Designing a minibinder against a DUF1877 family protein

A 66-residue minibinder sits with two helices against its target, a DUF1877 family protein from Paenibacillaceae.

Target sequence: MGMIGIYLAVHKEQIEQLAQGELLMEDMALDAFESLDIDKAWQAIHYVLCEDIHNGAPPMGYVVPMLDDQGLEFSEFGSFYLNHEQVIEASIAISAISEAAFRERYSLADLVENAVYPVVSDEDEQEFFDYLYANFVEIGRFYSKAATEGNGIIFYVS

Starting design: MRSNSAAIFVLRVLLRRVRDYIERGNPPEVRYIERIILRYLKQFDLDPAEREYFLDKLRRRIEALQ

Backbone model:
């Protein structure tokens, strides 16, 4: 069905255990965690915020996490964690981005030119913007709740 | 050589897209993604074994197209 981006809200102590190799993703009951599914929107949202499909300067690079030193061995493509402090920082940064600011960053032509998943060459500009922005709003809600509840984040593609 | 998790993630995603475009019969998109993969293989600081692994995977998928 495509490549689906999924966030898990995980208590900060478990994030620390994962980071140190004291806990493995395979030993966790993932259905016990609050989750957010942003469908296929993850790479394009990252690109809008960071202007690349790789690299992302914090805090915008925390929104679709892919930090080299925070990878976990999980899923076909790998997964990434954010600690609680990074989630707080990201939540603040996301809340500061208005719809107008997100639209100013958005360029369908750039997404097509750079083959950013899941864009096709004949994508409808307004429909795809609405699709990305709706998911970006959901990420903001998810991060804000995670920050309030003392959680870090795990992101992976399924 | 501790971690290059982001580079590996990006390359794995791109390789999946090559497979998917081949299955859909879309050669222009396959060639475009191929160029992107080759560019990142040059840019990313990968172990030689990792680089060869991804090059081999790409080559095999492109050959299956022909």
């Amino acid at each position: 069905m495509g490549m689906i981006g999924i966030y898990l809200a995980v208590h900060k102590e478990q994030i620390e255990q994962l980071a140190q190799g004291e806990l493995l993703m395979e030993d966790m009951a993932l259905d016990a965690f609050e989750s957010l599914d942003i469908d296929k929107a993850w790479q394009a949202i990252h690109y809008v915020l960071c202007e690349d499909i790789h690299n992302g300067a914090p805090p915008m690079g925390y929104v679709v996490p892919m930090l080299d030193d925070q990878g976990l061995e999980f899923s076909e493509f790998g997964s990434f964690y954010l600690n609680h402090e990074q989630v707080i920082e990201a939540s603040i940064a996301i809340s500061a981005i208005s719809e107008a600011a997100f639209r100013e960053r958005y360029s369908l032509a750039d997404l097509v030119e750079n083959a950013v998943y899941p864009v096709v060459s004949d994508e409808d500009e307004q429909e795809f913007f609405d699709y990305l922005y709706a998911n970006f709003v959901e990420i903001g809600r998810f991060y804000s709740k995670a920050a309030t509840e003392g959680n870090g984040i795990i992101f992976y593609v399924s | 050589m501790r971690s290059n998790s982001a580079a590996i993630f990006v390359l794995r995603v791109l390789l999946r897209r090559v497979r998917d475009y081949i299955e859909r019969g879309n050669p222009p998109e396959v060639r475009y993604i191929e160029r992107i993969i080759l560019r990142y293989l040059k840019q990313f600081d990968l172990d030689p074994a990792e680089r060869e692994y991804f090059l081999d995977k790409l080559r095999r998928r492109i050959e299956a197209l022909q």

The binder's first helix begins beside target Asp68, lays Phe9 and Val13 on a largely hydrophobic patch, and reaches target Glu76 and Ala115 with its arginines. The second helix touches target Glu113 through Tyr32, and target Asp52 and Ile53 through Tyr40.

All structures and shifts in binding here come from a computer model's assessment of predicted interfaces, not from measurement. Each round changes the incumbent, the best design so far, and is compared with it.

Round 1. What does A6Y do near the start of the binder's first helix? Prediction: it strongly destabilizes the complex. Ala6 rests on target Met66 and hydrogen-bonds through its backbone to target Asp68. With tyrosine, no reliable bound arrangement emerges, so crowding by the ring is a plausible but unconfirmed cause.

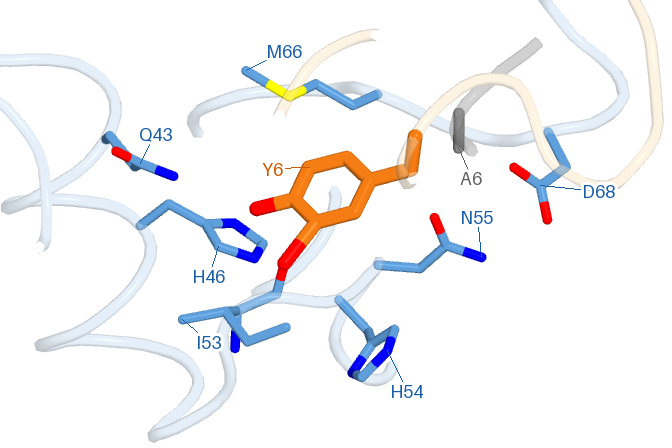
A6Y near target His54, Met66 and Asp68, with the old side chain gray, the new one orange and target residues blue. Each close-up shows one of several predicted models, with close polar atoms joined by dashes; the discussion ignores those that don't recur across predictions.

Round 2. How do R12Y and R17Y, both in the first helix, fare together? Prediction: the pair destabilizes the complex. Tyr12 still touches target Phe77 but lacks the arginine's hydrogen bond to its backbone. Tyr17 gives up target Met3 and Ala115 for the stretch from Tyr117 to Val120. The new contacts apparently fail to repay the losses, though neither change can be blamed alone.

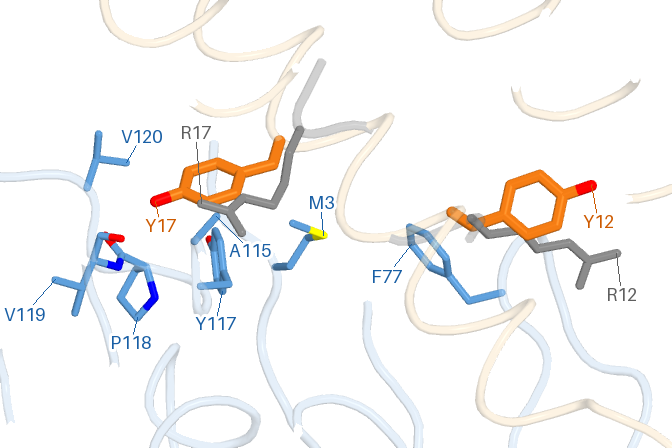
R17Y and R12Y with target Met3, Phe77, Ala115 and Tyr117.

Round 3. What about Y32H in the second helix? Prediction: the complex is stabilized, and this design becomes the incumbent. Like tyrosine, His32 hydrogen-bonds to the backbone of target Glu113 and lies against Glu113 and Ala115. A smaller polar ring may fit more comfortably, but the unchanged contacts do not explain the gain.

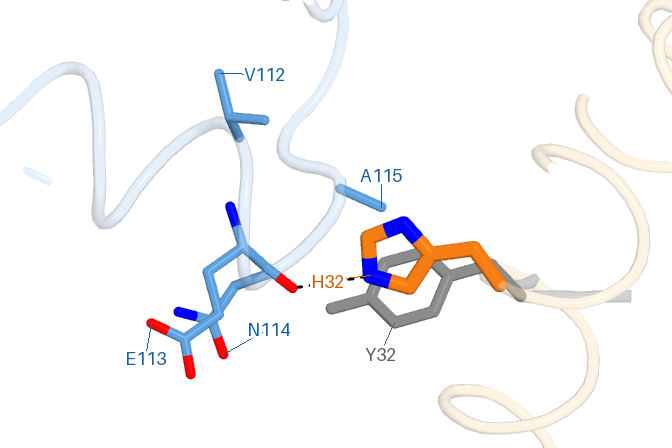
Y32H beside target Glu113 and Ala115.

Round 4. What follows from combining A7Q in the first helix with I36V in the second? Prediction: a large loss of stability. Gln7, like alanine, hardly reaches the target, while Val36 keeps target Asn114 and adds Ala115. Binder His32 loses target Ala115, and binder Leu14 leaves target Ile53. The packing may have shifted unfavorably, but this round cannot separate the changes.

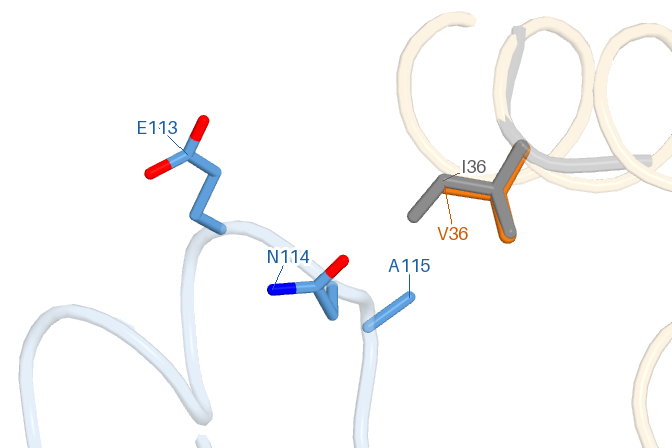
I36V with target Glu113, Asn114 and Ala115.

Round 5. How does the first helix respond to A6L? Prediction: the complex is sharply destabilized. Leu6 keeps alanine's contacts with target Met66 and Asp68 and adds His54. However, binder Ser5 no longer rests on target Asp68, and binder Val10 and Leu14 part from target Ile53. The larger side chain seems to prop the helix away from the surface.

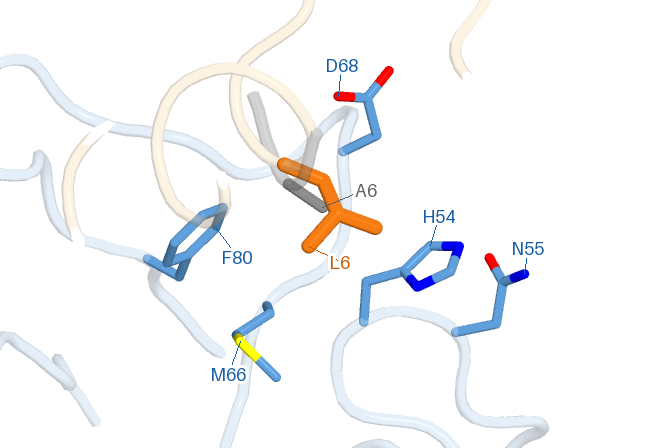
A6L among target His54, Met66 and Asp68.

Round 6. What does A7Q do by itself? Prediction: stability is essentially unchanged. Alanine only grazes the target, whereas Gln7 lies against target His54 and makes a backbone hydrogen bond to Asp68, without evident benefit. This points to I36V, alone or in combination, as the trouble in round 4.

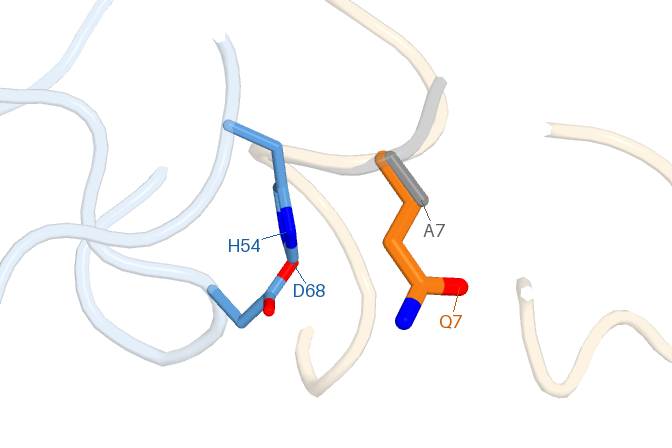
A7Q beside target His54 and Asp68.

Round 7. Does E29M, trading a charge for a hydrophobic side chain in the second helix, matter? Prediction: it neither stabilizes nor destabilizes the complex appreciably. Both residues merely brush target Ala115, probably leaving methionine little surface to bury. Binder His32 stops packing against target Glu113, at no apparent cost.

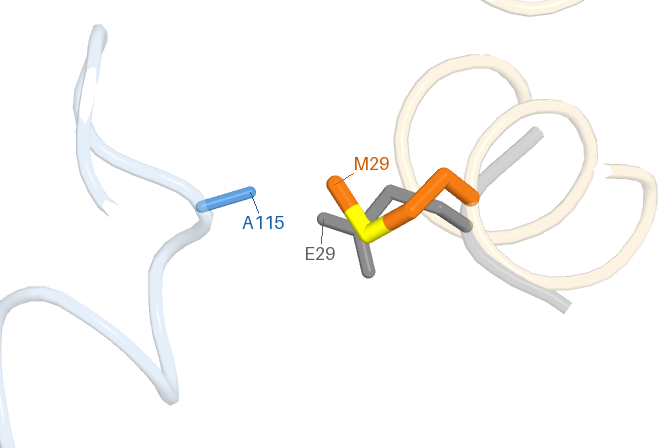
E29M near target Ala115.

Round 8. Where do A7V and R17H take the first helix? Prediction: toward a less stable complex. Val7 stays as peripheral as alanine. His17 keeps target Tyr117 but loses Met3 and the hydrogen bond to the Ala115 backbone, while binder Tyr40 lets go of target Asp52 and Ile53. Arginine's reach may matter here, as in round 2, though neither round isolates it.

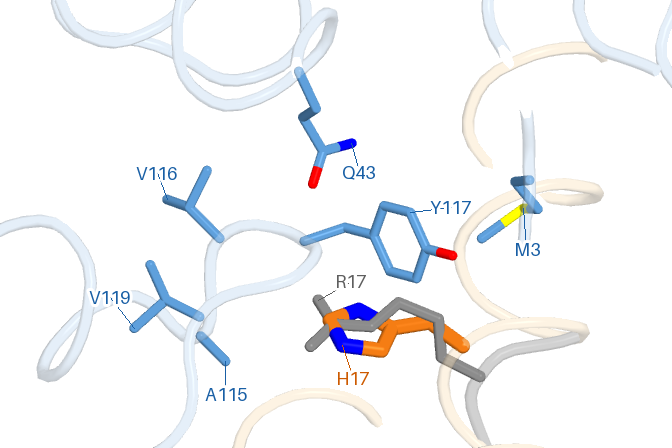
R17H with target Met3, Ala115 and Tyr117.

Round 9. What is the effect of R12H alone? Prediction: it destabilizes the complex. In the incumbent, Arg12 lies against target Phe77, and histidine touches both Phe77 and Glu76. Farther away, binder Ala6 loses its packing on target Asp68, and binder Tyr40 its hydrogen bond to target Asp52. The cost may lie in how the whole binder settles.

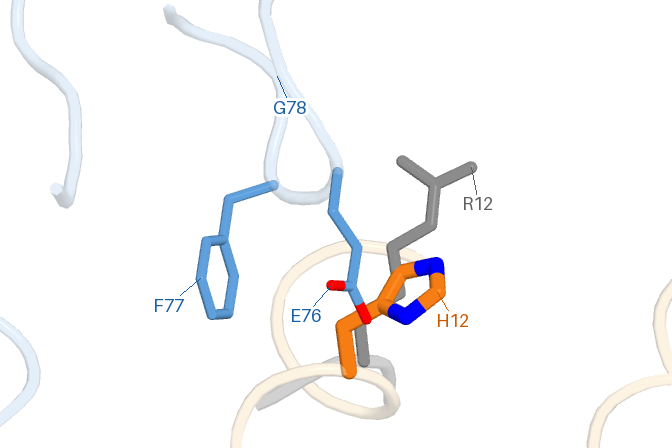
R12H beside target Glu76 and Phe77.

Round 10. What happens with S5A at the start of the first helix and N26D in the loop after it? Prediction: the complex is about as stable as before. Ala5 rests on target Asp68 and Phe80 just as serine does, suggesting that the hydroxyl is dispensable. Neither Asn26 nor Asp26 makes lasting contact with the target.

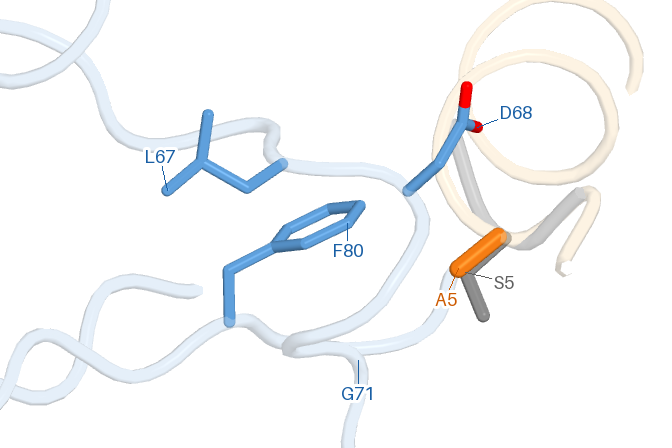
S5A near target Asp68 and Phe80.

Round 11. How does A6L behave alongside L14Q in the same helix? Prediction: together they greatly destabilize the complex. Leu6 again reaches target His54, while binder Ser5 loses target Asp68 and Phe80. Gln14 trades leucine's hydrophobic contact with target Ile53 for a hydrogen bond to the Ala115 backbone. A6L is already costly alone, so the share of L14Q is unknown.

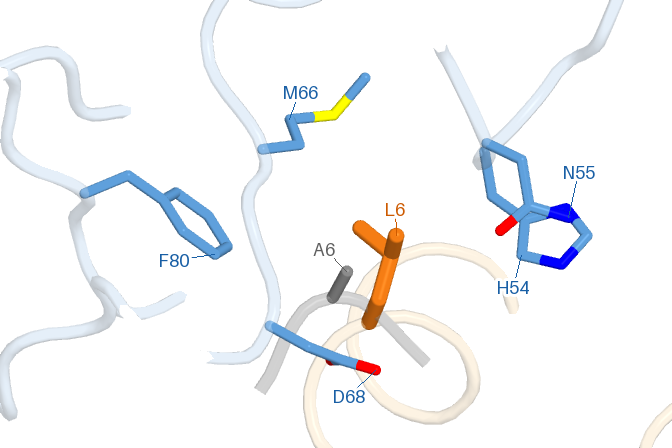
A6L with target His54, Met66, Asp68 and Phe80.

Round 12. What comes of R12V, a short, branched replacement? Prediction: stability holds about level. Val12 keeps target Phe77 and adds Glu76, so a positive charge seems unnecessary here. Histidine touches the same residues yet fares worse, a difference these local contacts cannot explain.

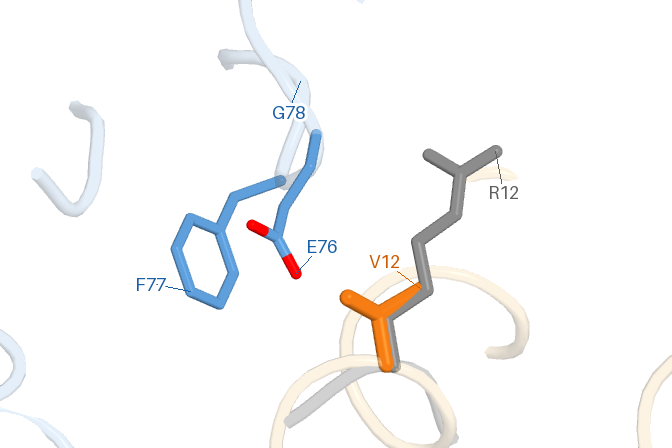
R12V beside target Glu76 and Phe77.

Round 13. What does V13I do in the middle of the first helix? Prediction: it makes little difference to stability. Ile13 retains valine's contacts with target Met3, Trp42 and Phe77 and extends to Val157. This hydrophobic patch appears to accommodate the extra carbon without rewarding it.

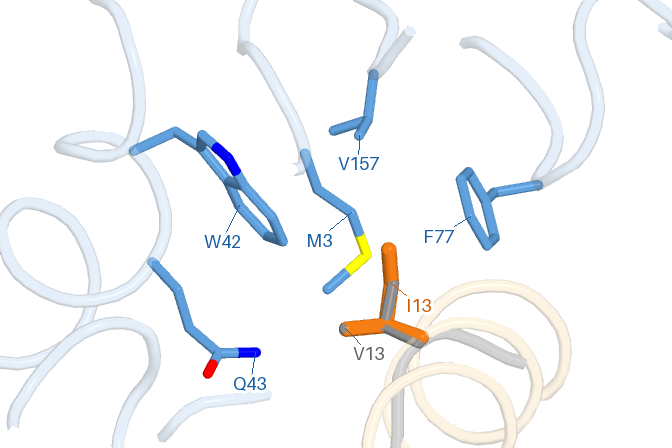
V13I among target Met3, Trp42, Phe77 and Val157.

Round 14. How do S5K and R16L, adding one positive charge to the first helix and removing another, play out? Prediction: the complex is destabilized. Lys5 leaves target Asp68, gaining a hydrogen bond to the Gly71 backbone and a salt bridge with Glu73. Leu16 keeps target Met3 and Phe77 but cannot form arginine's salt bridge with Glu76. Either loss could be responsible.

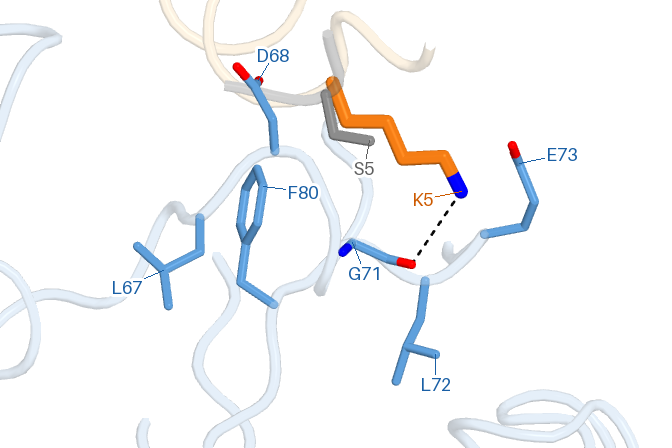
S5K with target Asp68, Gly71, Glu73 and Phe80.

Round 15. And if S5H is the only change? Prediction: no clear shift in stability. His5 keeps serine's contacts with target Asp68 and Phe80, reaches Gly71, and adds backbone hydrogen bonding to Asp68. Position 5 evidently has room for a ring, though the added contacts bring no clear gain.

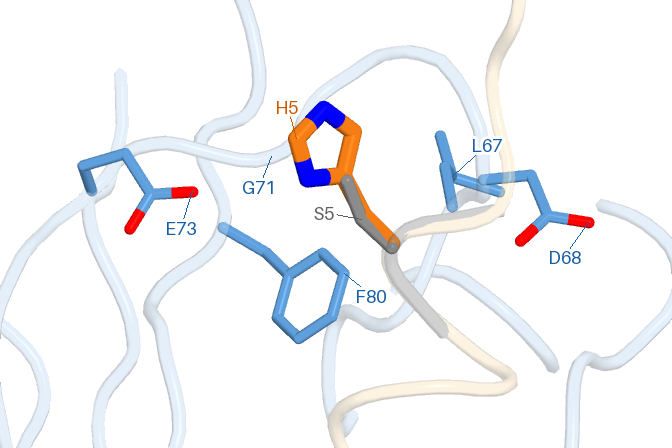
S5H near target Asp68, Gly71 and Phe80.

Round 16. What results from F9V in the first helix with F44S in the loop after the second? Prediction: severe destabilization. Val9 still touches target Met66, Phe77 and Phe80 but falls short of Trp42 and Val157. Ser44 loses phenylalanine's contact with target His54. Reduced hydrophobic burial is the likely cause, although its division between the sites is unknown.

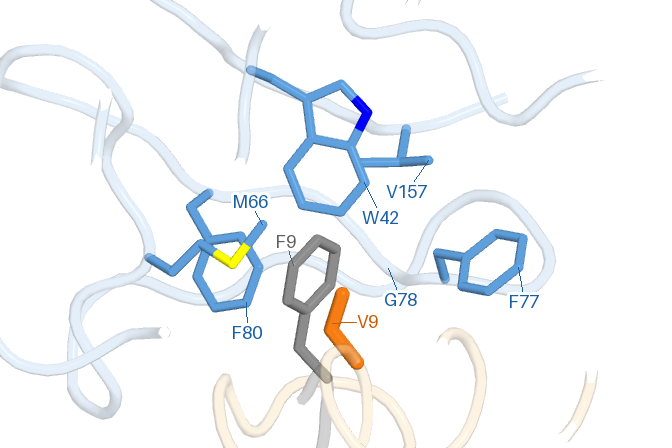
F9V among target Trp42, Met66, Phe77, Phe80 and Val157.

Round 17. What does S5A do when paired with its neighbor A6G? Prediction: the pair stabilizes the complex and gives a new incumbent. Gly6 gives up alanine's packing on target Met66 and Asp68 but keeps the backbone hydrogen bond to Asp68. Binder Ala5 and Ala7 now also bond to that target residue through their backbones. Glycine may let the helix sit closer, which fits the poor showing of larger residues here, but it is never tried without S5A.

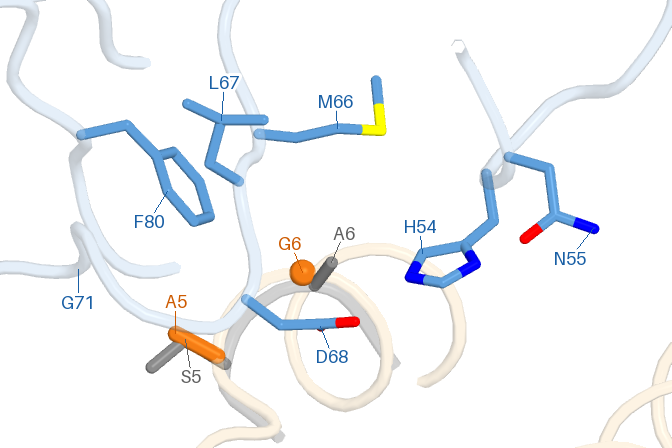
A6G and S5A with target Met66, Asp68 and Phe80.

The best design overall carries Y32H, S5A and A6G. It is predicted to form a more stable complex than the starting design, and its interface is modelled with confidence.

Final design: MRSNAGAIFVLRVLLRRVRDYIERGNPPEVRHIERIILRYLKQFDLDPAEREYFLDKLRRRIEALQ

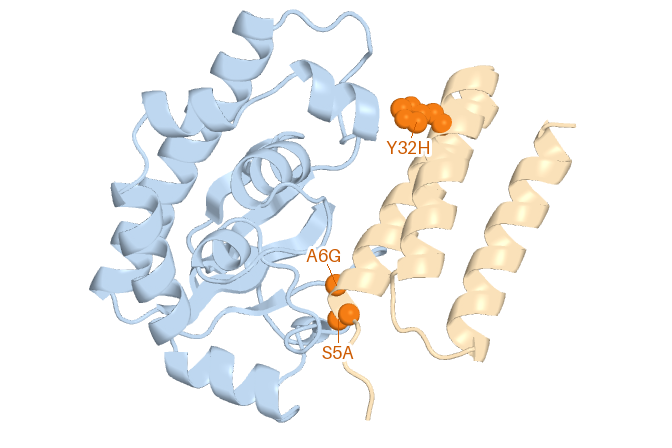
The whole final complex, with the target pale blue, the binder pale orange and side chains that differ from the start as orange spheres.

The predictions favor a binder whose first helix starts with its backbone hydrogen-bonded to target Asp68. Position 6 should be tiny, with glycine next to Ala5 doing best and leucine and tyrosine to be avoided. Hydrophobic residues fill out the interface: Phe9 against target Trp42, Met66, Phe77, Phe80 and Val157, valine or isoleucine at 13 beside it, and Val10, Leu14 and Phe44 around target Ile53 and His54.

They also favor histidine over tyrosine at 32, next to target Glu113, and the best design retains Tyr40 bonded to target Asp52. Arg16 at target Glu76, Arg17 at the target's Ala115 backbone, and Ile36 on target Asn114 look worth keeping, although the evidence for them, as for Phe9, Leu14 and Phe44, comes from paired changes. Position 12 accepts arginine or valine better than histidine, while positions 7, 26 and 29 appear tolerant. Extra contacts alone are a poor guide to predicted stability, especially when the binder loses its seating elsewhere.